# Reshaping a minibinder for SecB

The target is the preprotein translocase subunit SecB from Eubacteriales, a member of a family of protein-export chaperones.

Target sequence: MKLDKKHYHSIQLKKIQLISLKSTYNESNEGLEGNVPLSISLKNAGEVTDRNKGVCYLQVNIGSENKESELFNVEIVYKGFCESSVDISEKDLKFYLEVQSIPMLWAYARESINNIIVKMGLPPIILPAVNINEIIGEIIREDKMKED

Starting 63-residue binder: GNYFVLIKPRDPDGERVYKLIIAPSKEQALEIARRTLKDKGATLVRVTDANGNDLLKVVREEQ

Co-folded model of the target and the binder:
Amino acid sequence: MKLDKKHYHSIQLKKIQLISLKSTYNESNEGLEGNVPLSISLKNAGEVTDRNKGVCYLQVNIGSENKESELFNVEIVYKGFCESSVDISEKDLKFYLEVQSIPMLWAYARESINNIIVKMGLPPIILPAVNINEIIGEIIREDKMKED
Amino acid sequence: GNYFVLIKPRDPDGERVYKLIIAPSKEQALEIARRTLKDKGATLVRVTDANGNDLLKVVREEQ
């Protein structure tokens, strides 16, 4: 089945809402982290809520790759409200919401995470957009393969 | 600098979960990639330097 993409520029993010923020700084693990890698998990979702309207979600969790010595953990969930100015099928809107949830919401999550980390007394973490673009490309390739 | 490990975990339950690891050394990034591949827990593992240059990329089929 071919995906009709000509309606995608008609879909706009109208509102963003912070749904959840959980953060912990583990004082007992100070000085134990050394050169421990950071682990970032992204979970996304999309849902059609009405004709030409839907919502998307991005959950980001950041912490240590080694949970036993984890110095900090931040979990954040953003919700985006999207509307299409032209008629679009429920299937195509849902696909758009699922594919675009990460690029639409990532910048907000990144900014919030860095603000929280700095408040913990830690240096800001540079979360590059390049690796997020690769995740987006992987989503698009996989969804095209599944729909063919 | 930093090294990046992009992981698409195997997800038989249909959840869209993606993992990015920021490792401070090349050796740590490659070790995480090898461990992930050994456990067969991912359909994609990619390691890059900070400039996006590939050091490793493995794609495996879903089961």

The site combines an exposed target strand, Leu38 to Asn44, with a neighbouring loop and helix bearing Pro128, Ile135 and Ile139. The binder's second strand pairs with that strand through backbone hydrogen bonds.

All structures and outcomes here are a structural model's predictions, plausible but unverified by measurement. Each candidate makes several swaps in the reference, the best design so far, beginning with the starting binder. Residues are the binder's unless marked as the target's.

## Leucine in place of Phe4, phenylalanine of Tyr18, glutamate of Gln28, valine of Ile32

Problem: Is there any binding benefit from these swaps?

Solution: None. They are a predicted liability. Phe18 keeps tyrosine's main contacts, but first-strand Leu4 leaves target Pro128. In the helix, Glu28, lacking glutamine's amide donor, loses the hydrogen bond to target Asn35's backbone, and Val32 leaves target Pro37.

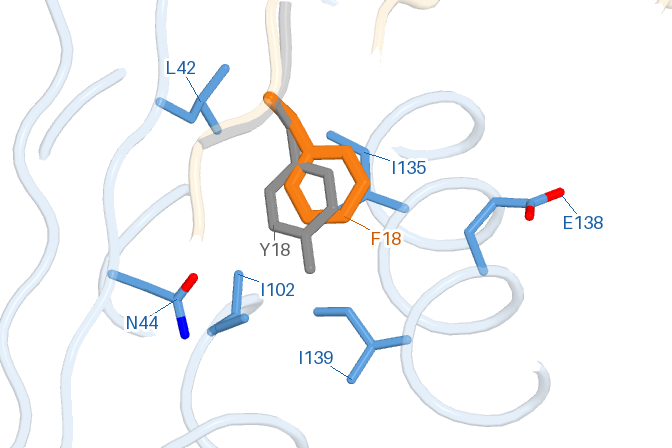
Phenylalanine in place of Tyr18 near target Leu42, Ile135 and Ile139, with the old side chain gray, the new orange and target residues blue. Throughout, dashed lines are the polar contacts of just the one model drawn; only those that persist from model to model count as bonds in the text.

## Aspartate in place of Glu15, valine of Ile21, tyrosine of Leu44

Problem: Is it true that these swaps would leave binding unaffected?

Solution: Yes, predicted binding is essentially unaffected, and the reference stays. The shorter Asp15 loses a salt bridge to target Lys43, and Val21 only grazes the target. Third-strand Tyr44 reaches target Ile135 and Ile139, perhaps compensating.

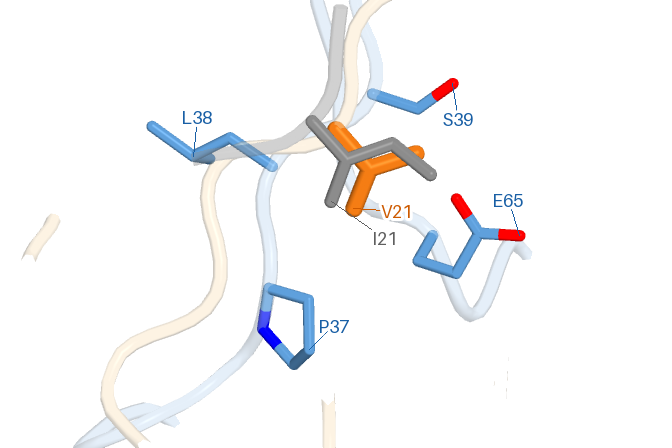
Valine in place of Ile21, near target Pro37, Ser39 and Glu65.

## Aspartate in place of Leu20, histidine of Ile21, threonine of Pro24, asparagine of Arg35

Problem: Relative to the reference, would these swaps be expected to raise or lower binding?

Solution: Lower it sharply, most likely. Asp20 keeps its backbone bond to target Ile40 but loses the packing, as might be expected of a charge beside hydrocarbon. Thr24 leaves target Pro37, and Asn35 loses arginine's salt bridge to target Glu65, although His21 hydrogen-bonds to target Ser39.

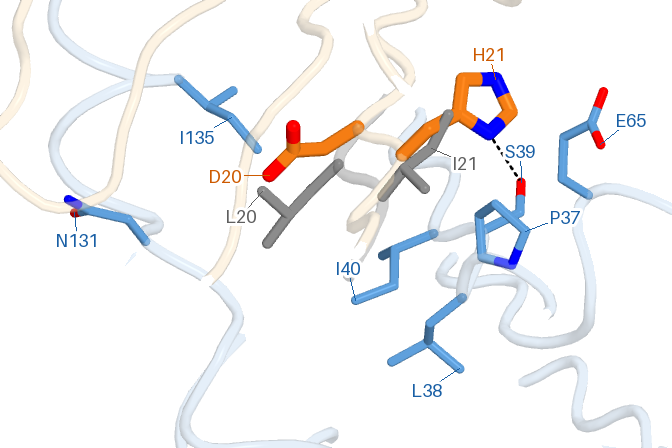
Aspartate in place of Leu20 and histidine of Ile21, near target Ser39 and Ile40.

## Tyrosine in place of Glu15, glutamate of Ala23, lysine of Arg46

Problem: Are these swaps good or bad for binding?

Solution: Very bad, the model predicts. Tyr15 lies against target Lys43 without the salt bridge, and Glu23 scarcely reaches target Pro37, where alanine nestles. Lys46 still pairs with target Glu134 but sits near target Arg141, which may repel it.

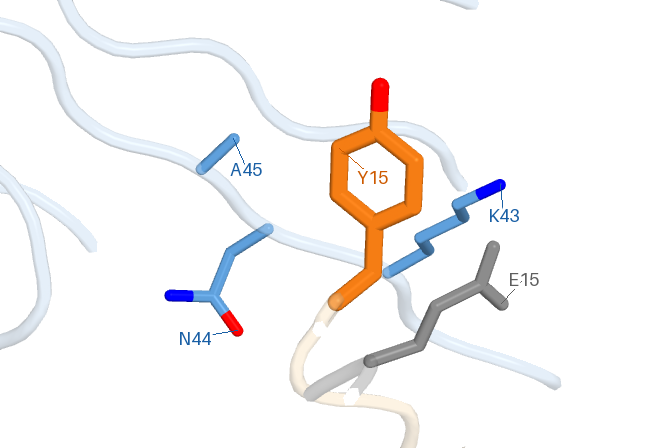
Tyrosine in place of Glu15, near target Lys43 and Ala45.

## Tryptophan in place of Tyr18, lysine of Ile22, glutamine of Arg35

Problem: True or false: these swaps strengthen binding.

Solution: False; predicted binding is far weaker. The model cannot place this candidate reliably, so its contacts are unknown. Tryptophan might crowd target Ile135 and Ile139, while lysine might bring an unwelcome charge beside target Ile40.

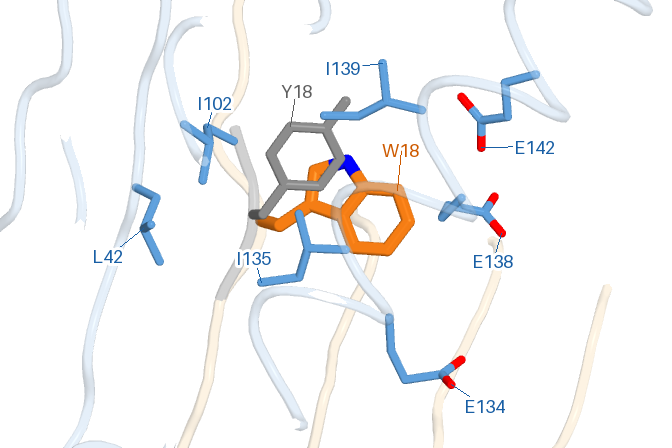
Tryptophan in place of Tyr18, overlaid on the reference pose near target Ile135 and Ile139.

## Leucine in place of Phe4, valine of Leu20, tyrosine of Ala23, valine of Leu44

Problem: Does this set offer any binding benefit?

Solution: None. It is predicted to be a serious liability. Leu4 and Tyr23 keep their target prolines, and Val44 makes little contact. However, Val20 and the unchanged Ile22 both stop packing against target Ile40, suggesting a looser fit between the paired strands.

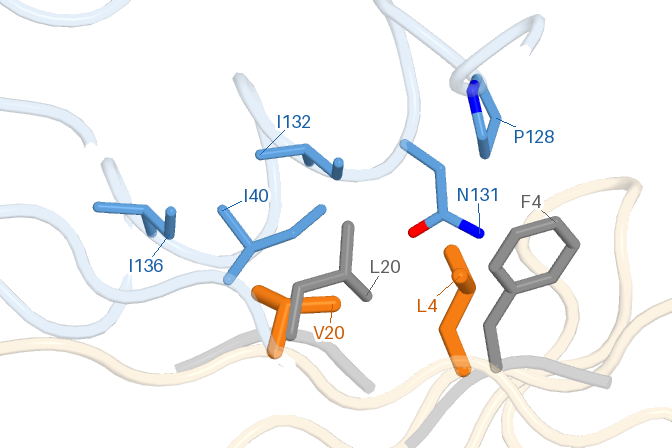
Valine in place of Leu20 and leucine of Phe4, near target Ile40 and Pro128.

## Tyrosine in place of Arg16, tryptophan of Leu20, histidine of Leu44

Problem: Is it true that binding would be unaffected here?

Solution: No, predicted binding drops. Trp20 reaches further, to target Leu42, Trp106 and Ile132, while His44 stays marginal. But loop residue Tyr16 loses the backbone bond to target Asn44 and salt bridges to target Glu98 and Asp143, possibly outweighing that gain.

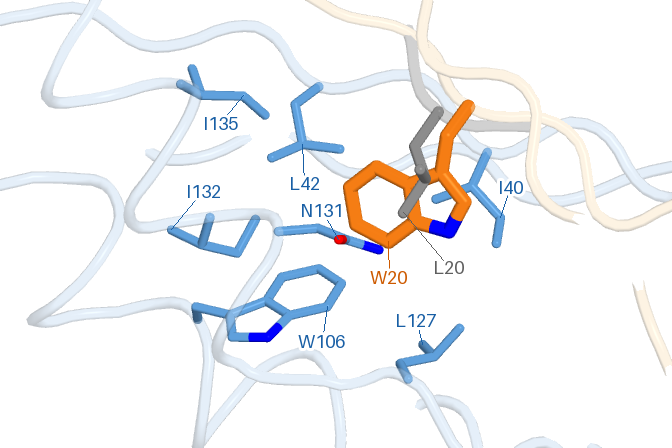
Tryptophan in place of Leu20, near target Ile40, Leu42 and Trp106.

## Tyrosine in place of Arg16, valine of Ala23, lysine of Pro24, methionine of Arg35

Problem: Would these swaps raise or lower binding relative to the reference?

Solution: Lower it greatly, the model suggests, though no dependable pose emerges. The swaps remove two arginines that pair with target acids and alter two residues resting on target Pro37; any of these could matter.

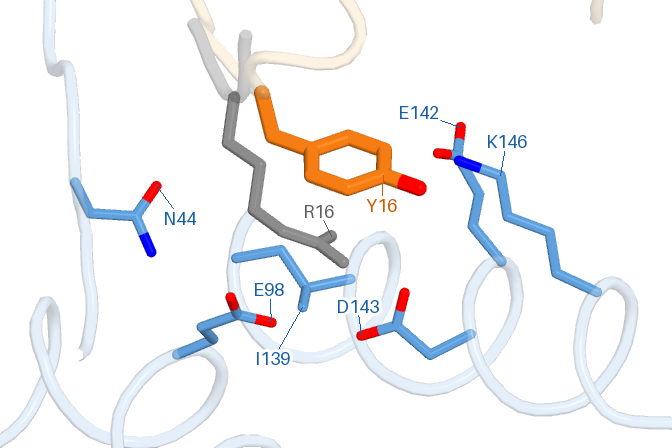
Tyrosine in place of Arg16, overlaid on the reference pose near target Asn44, Glu98 and Asp143.

## Glycine in place of Phe4, tyrosine of Lys19, methionine of Ile32, histidine of Arg35

Problem: Is this combination good or bad for binding?

Solution: Very bad, by prediction. Gly4 has no side chain to cover target Pro128. Tyr19 finds target Ser41 and Met32 retains target Pro37, but positions 19 and 35 both lose their salt bridges to target Glu65.

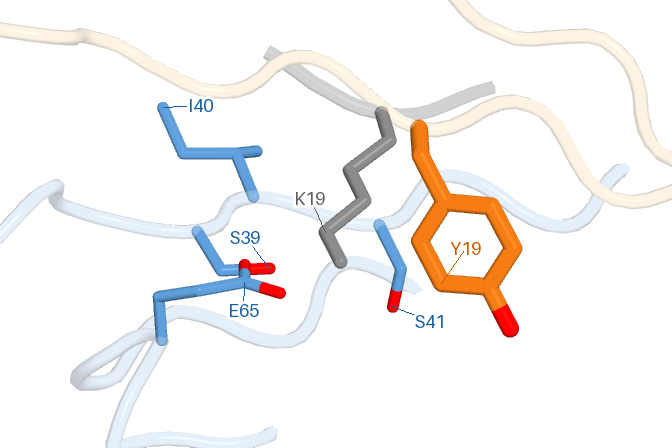
Tyrosine in place of Lys19, near target Ser41 and Glu65.

## Glutamate in place of Lys19, threonine of Ile21, glutamate of Leu56

Problem: True or false: this trio strengthens binding.

Solution: False; modelled binding gets much weaker. Glu19 reverses the charge that pairs with target Glu65, and the smaller Thr21 only brushes target Ser39. Position 56, on the fourth strand, makes no lasting contact either way.

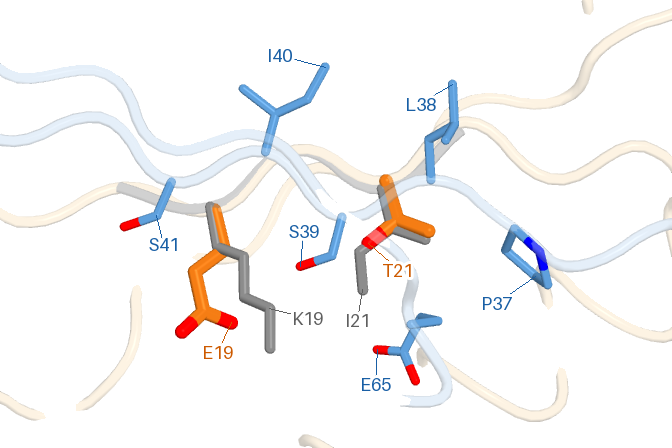
Threonine in place of Ile21 and glutamate of Lys19, near target Ser39 and Glu65.

## Methionine in place of Leu20, glutamine of Ile22, threonine of Ile32, glutamine of Leu44

Problem: Is there any binding benefit from these four?

Solution: None; a large loss is predicted. Met20 still meets target Ile40, but polar Gln22 shifts from there to target Leu38, and Gln44 adds little. Thr32, Ala23 and Pro24 all lose their packing on target Pro37, apparently loosening that end.

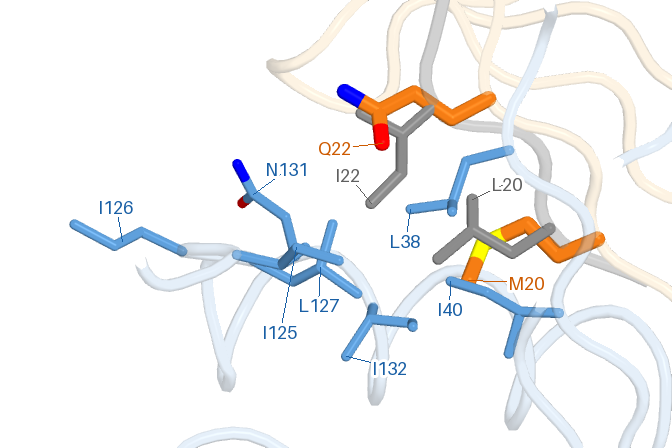
Methionine in place of Leu20 and glutamine of Ile22, near target Leu38 and Ile40.

## Phenylalanine in place of Leu20, valine of Ile22, alanine of Ile32

Problem: Is it true that these hydrophobic swaps would leave binding unaffected?

Solution: No, binding is expected to drop. Phe20 extends to target Leu42 and Trp106, but the shorter Val22 and Ala32 no longer reach target Ile40 and Pro37, respectively. Extra bulk at one spot seems not to offset gaps elsewhere.

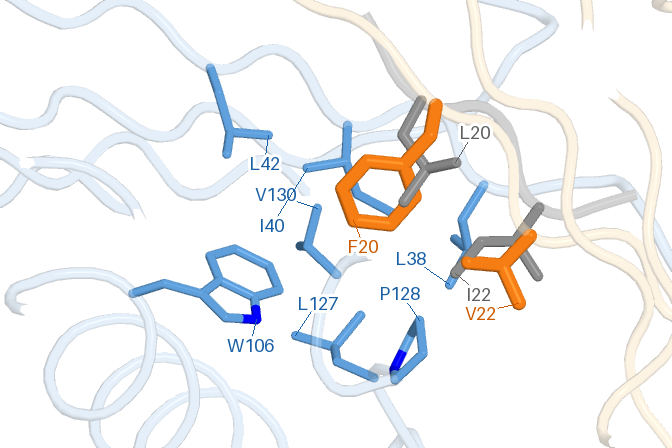
Phenylalanine in place of Leu20 and valine of Ile22, near target Ile40 and Trp106.

## Tyrosine in place of Leu6, lysine of Arg16, leucine of Tyr18, leucine of Ala23

Problem: Against the reference, would these swaps raise or lower binding?

Solution: Lower it substantially, the model predicts. Tyr6 gains a hydrogen bond to target Asn131, but Lys16 lacks arginine's salt bridges and Leu18 loses target Ile139. The binder shifts, perhaps to accommodate Leu23 against target Pro37, and Ile21, Ile22 and Pro24 shed contacts.

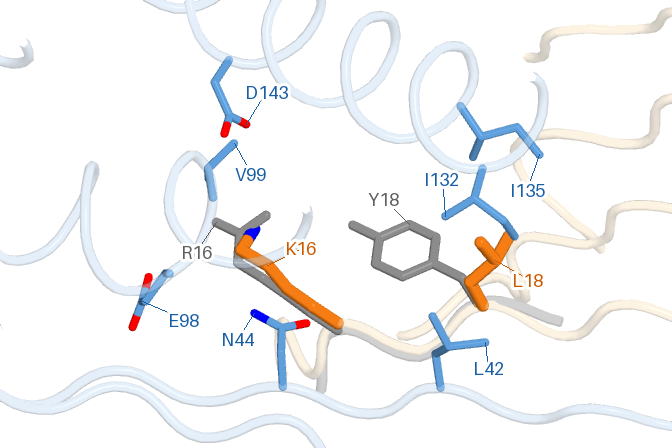
Lysine in place of Arg16 and leucine of Tyr18, near target Asn44 and Ile135.

## Tyrosine in place of Phe4, Leu6 and Leu44, glutamate of Asp11

Problem: Are these changes good or bad for binding?

Solution: Good, by prediction, and this candidate becomes the reference. Tyr4 and Tyr6 both rest on target Pro128, a favourable pairing of aromatic rings with proline. Tyr44 covers target Ile135 and Glu138, where leucine hardly reaches, and loop residue Glu11 makes no stable contact. Tyr6 and Tyr44 each appear earlier without a gain, so context seems to matter.

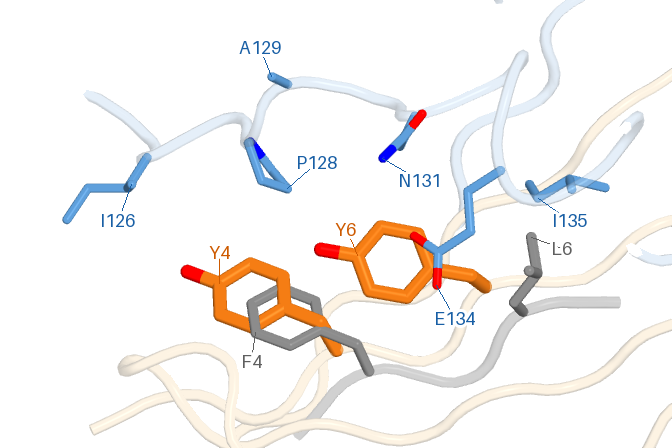
Tyrosine in place of Leu6 and Phe4, near target Pro128 and Ile135.

## Methionine in place of Tyr4, leucine of Tyr6 and Tyr44, aspartate of Glu11

Problem: True or false: these swaps strengthen binding.

Solution: False; predicted binding gets weaker. The binder shifts, Met4 and Leu44 lose touch with the target, and Leu6 moves from target Pro128 to Ile135 and Ile139. With position 11 still out of contact, this points to the tyrosines as a group.

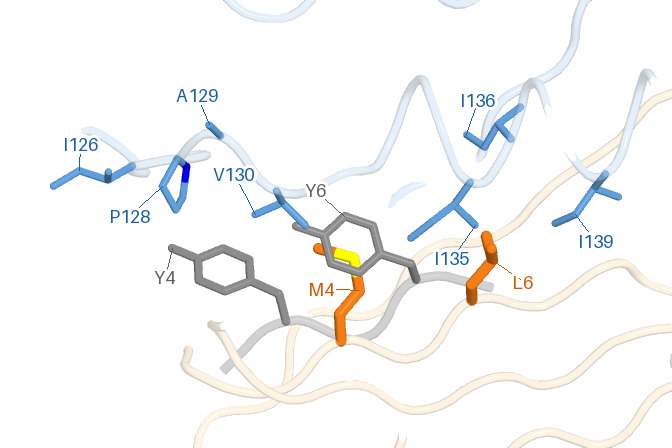
Leucine in place of Tyr6 and methionine of Tyr4, near target Pro128 and Ile135.

## Lysine in place of Arg16, valine of Ile32, proline of Lys40

Problem: Do these three bring any binding benefit?

Solution: Yes, a predicted benefit, and all three enter the reference. The contacts do not explain it: Lys16 keeps the backbone bond to target Asn44 but loses the salt bridge to target Glu98, and Val32 leaves target Pro37. Pro40, away from the interface, might stiffen its loop.

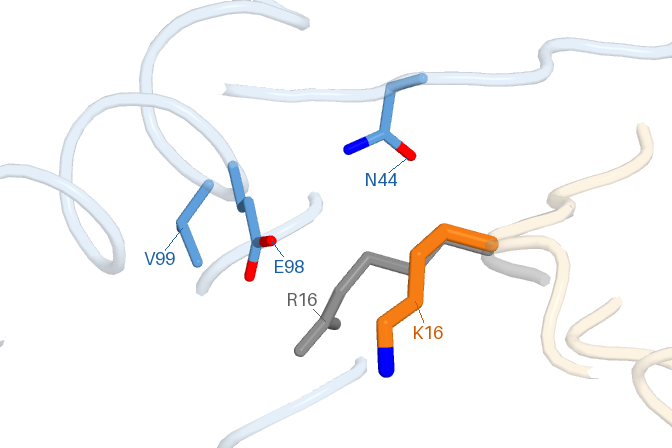
Lysine in place of Arg16, near target Asn44 and Glu98.

## Serine in place of Tyr6, histidine of Tyr18, isoleucine of Leu20, asparagine of Pro24

Problem: Is it true that this set would leave binding unaffected?

Solution: No, predicted binding falls steeply. Ser6 and Ile20 leave target Pro128, and the smaller, more polar His18 loses target Ile102, Ile132 and Ile135. Asn24 hydrogen-bonds to target Asn35 but gives up target Val36 and Pro37, seemingly a poor trade.

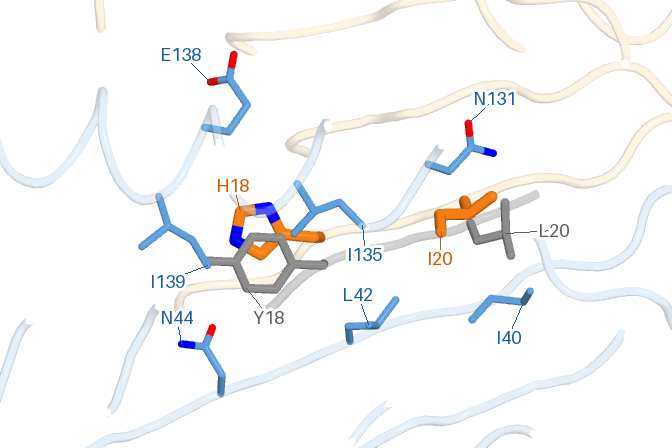
Histidine in place of Tyr18 and isoleucine of Leu20, near target Ile40, Leu42 and Ile135.

## Aspartate in place of Glu15, valine of Ile22, lysine of Ala23

Problem: Relative to the reference, would this trio raise or lower binding?

Solution: Lower it severely, by prediction, although the pose is too uncertain to read. Asp15 and Val22 each lose a contact in earlier candidates, and a long, charged lysine may fit poorly against target Pro37.

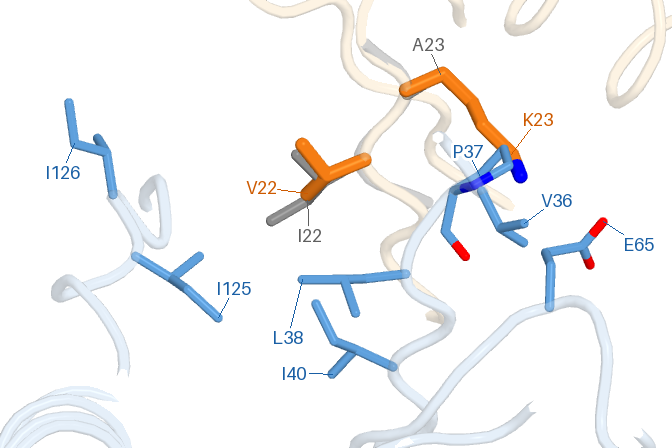
Valine in place of Ile22 and lysine of Ala23, overlaid on the reference pose near target Pro37 and Ile40.

## Glutamine in place of Asn2, methionine of Tyr4, leucine of Tyr44, lysine of Leu56

Problem: Are these swaps good or bad for binding?

Solution: Very bad, according to the model. Gln2 and Lys56 make little or no contact. Met4 holds target Pro128, but Tyr6 moves off it, and Leu44 loses target Ile135 and Ile139, again suggesting that the rings matter.

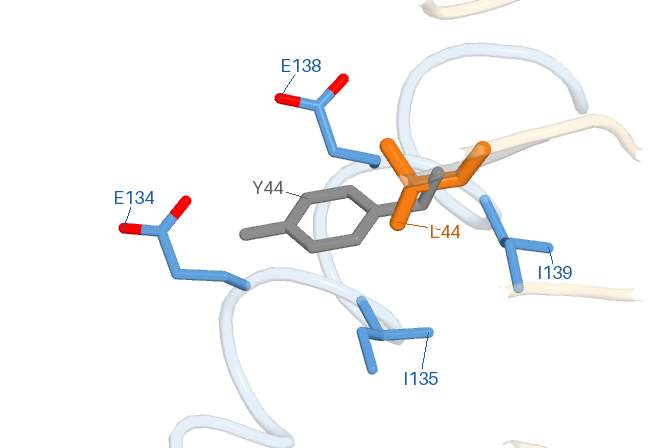
Leucine in place of Tyr44, near target Ile135, Glu138 and Ile139.

## What SecB wants from a binder

The best design carries Tyr4, Tyr6, Glu11, Lys16, Val32, Pro40 and Tyr44. It has a confidently modelled interface and is predicted to bind far better than the starting binder.

Final sequence: GNYYVYIKPREPDGEKVYKLIIAPSKEQALEVARRTLKDPGATYVRVTDANGNDLLKVVREEQ

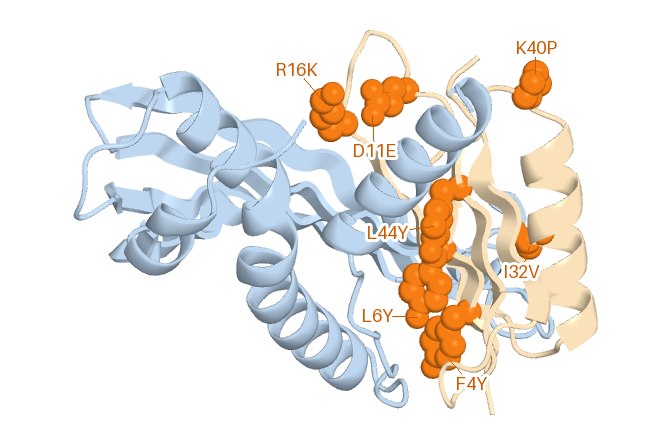
The final complex, with the target pale blue, the binder pale orange and side chains that differ from the start as orange spheres.

Since swaps always come in groups, advice on any single position is an inference. The predictions favor backbone pairing of binder positions 16, 18, 20 and 22 with target Asn44, Leu42, Ile40 and Leu38. Along that stretch, they favor Tyr18 against the target's helical isoleucines, Leu20 and Ile22 on target Ile40, Ile21 on target Ser39, and compact Ala23 and Pro24 at target Pro37.

Around this core, they favor tyrosines at 4 and 6 over target Pro128, and at 44 against target Ile135 and Ile139. At the rim, Glu15 complements target Lys43, Arg35 pairs with target Glu65, and Arg46 with target Glu134.

The predictions disfavor enlarging Ala23, replacing Arg35 with an uncharged residue, stripping away the tyrosine rings, and putting shorter or polar side chains at 20 and 22.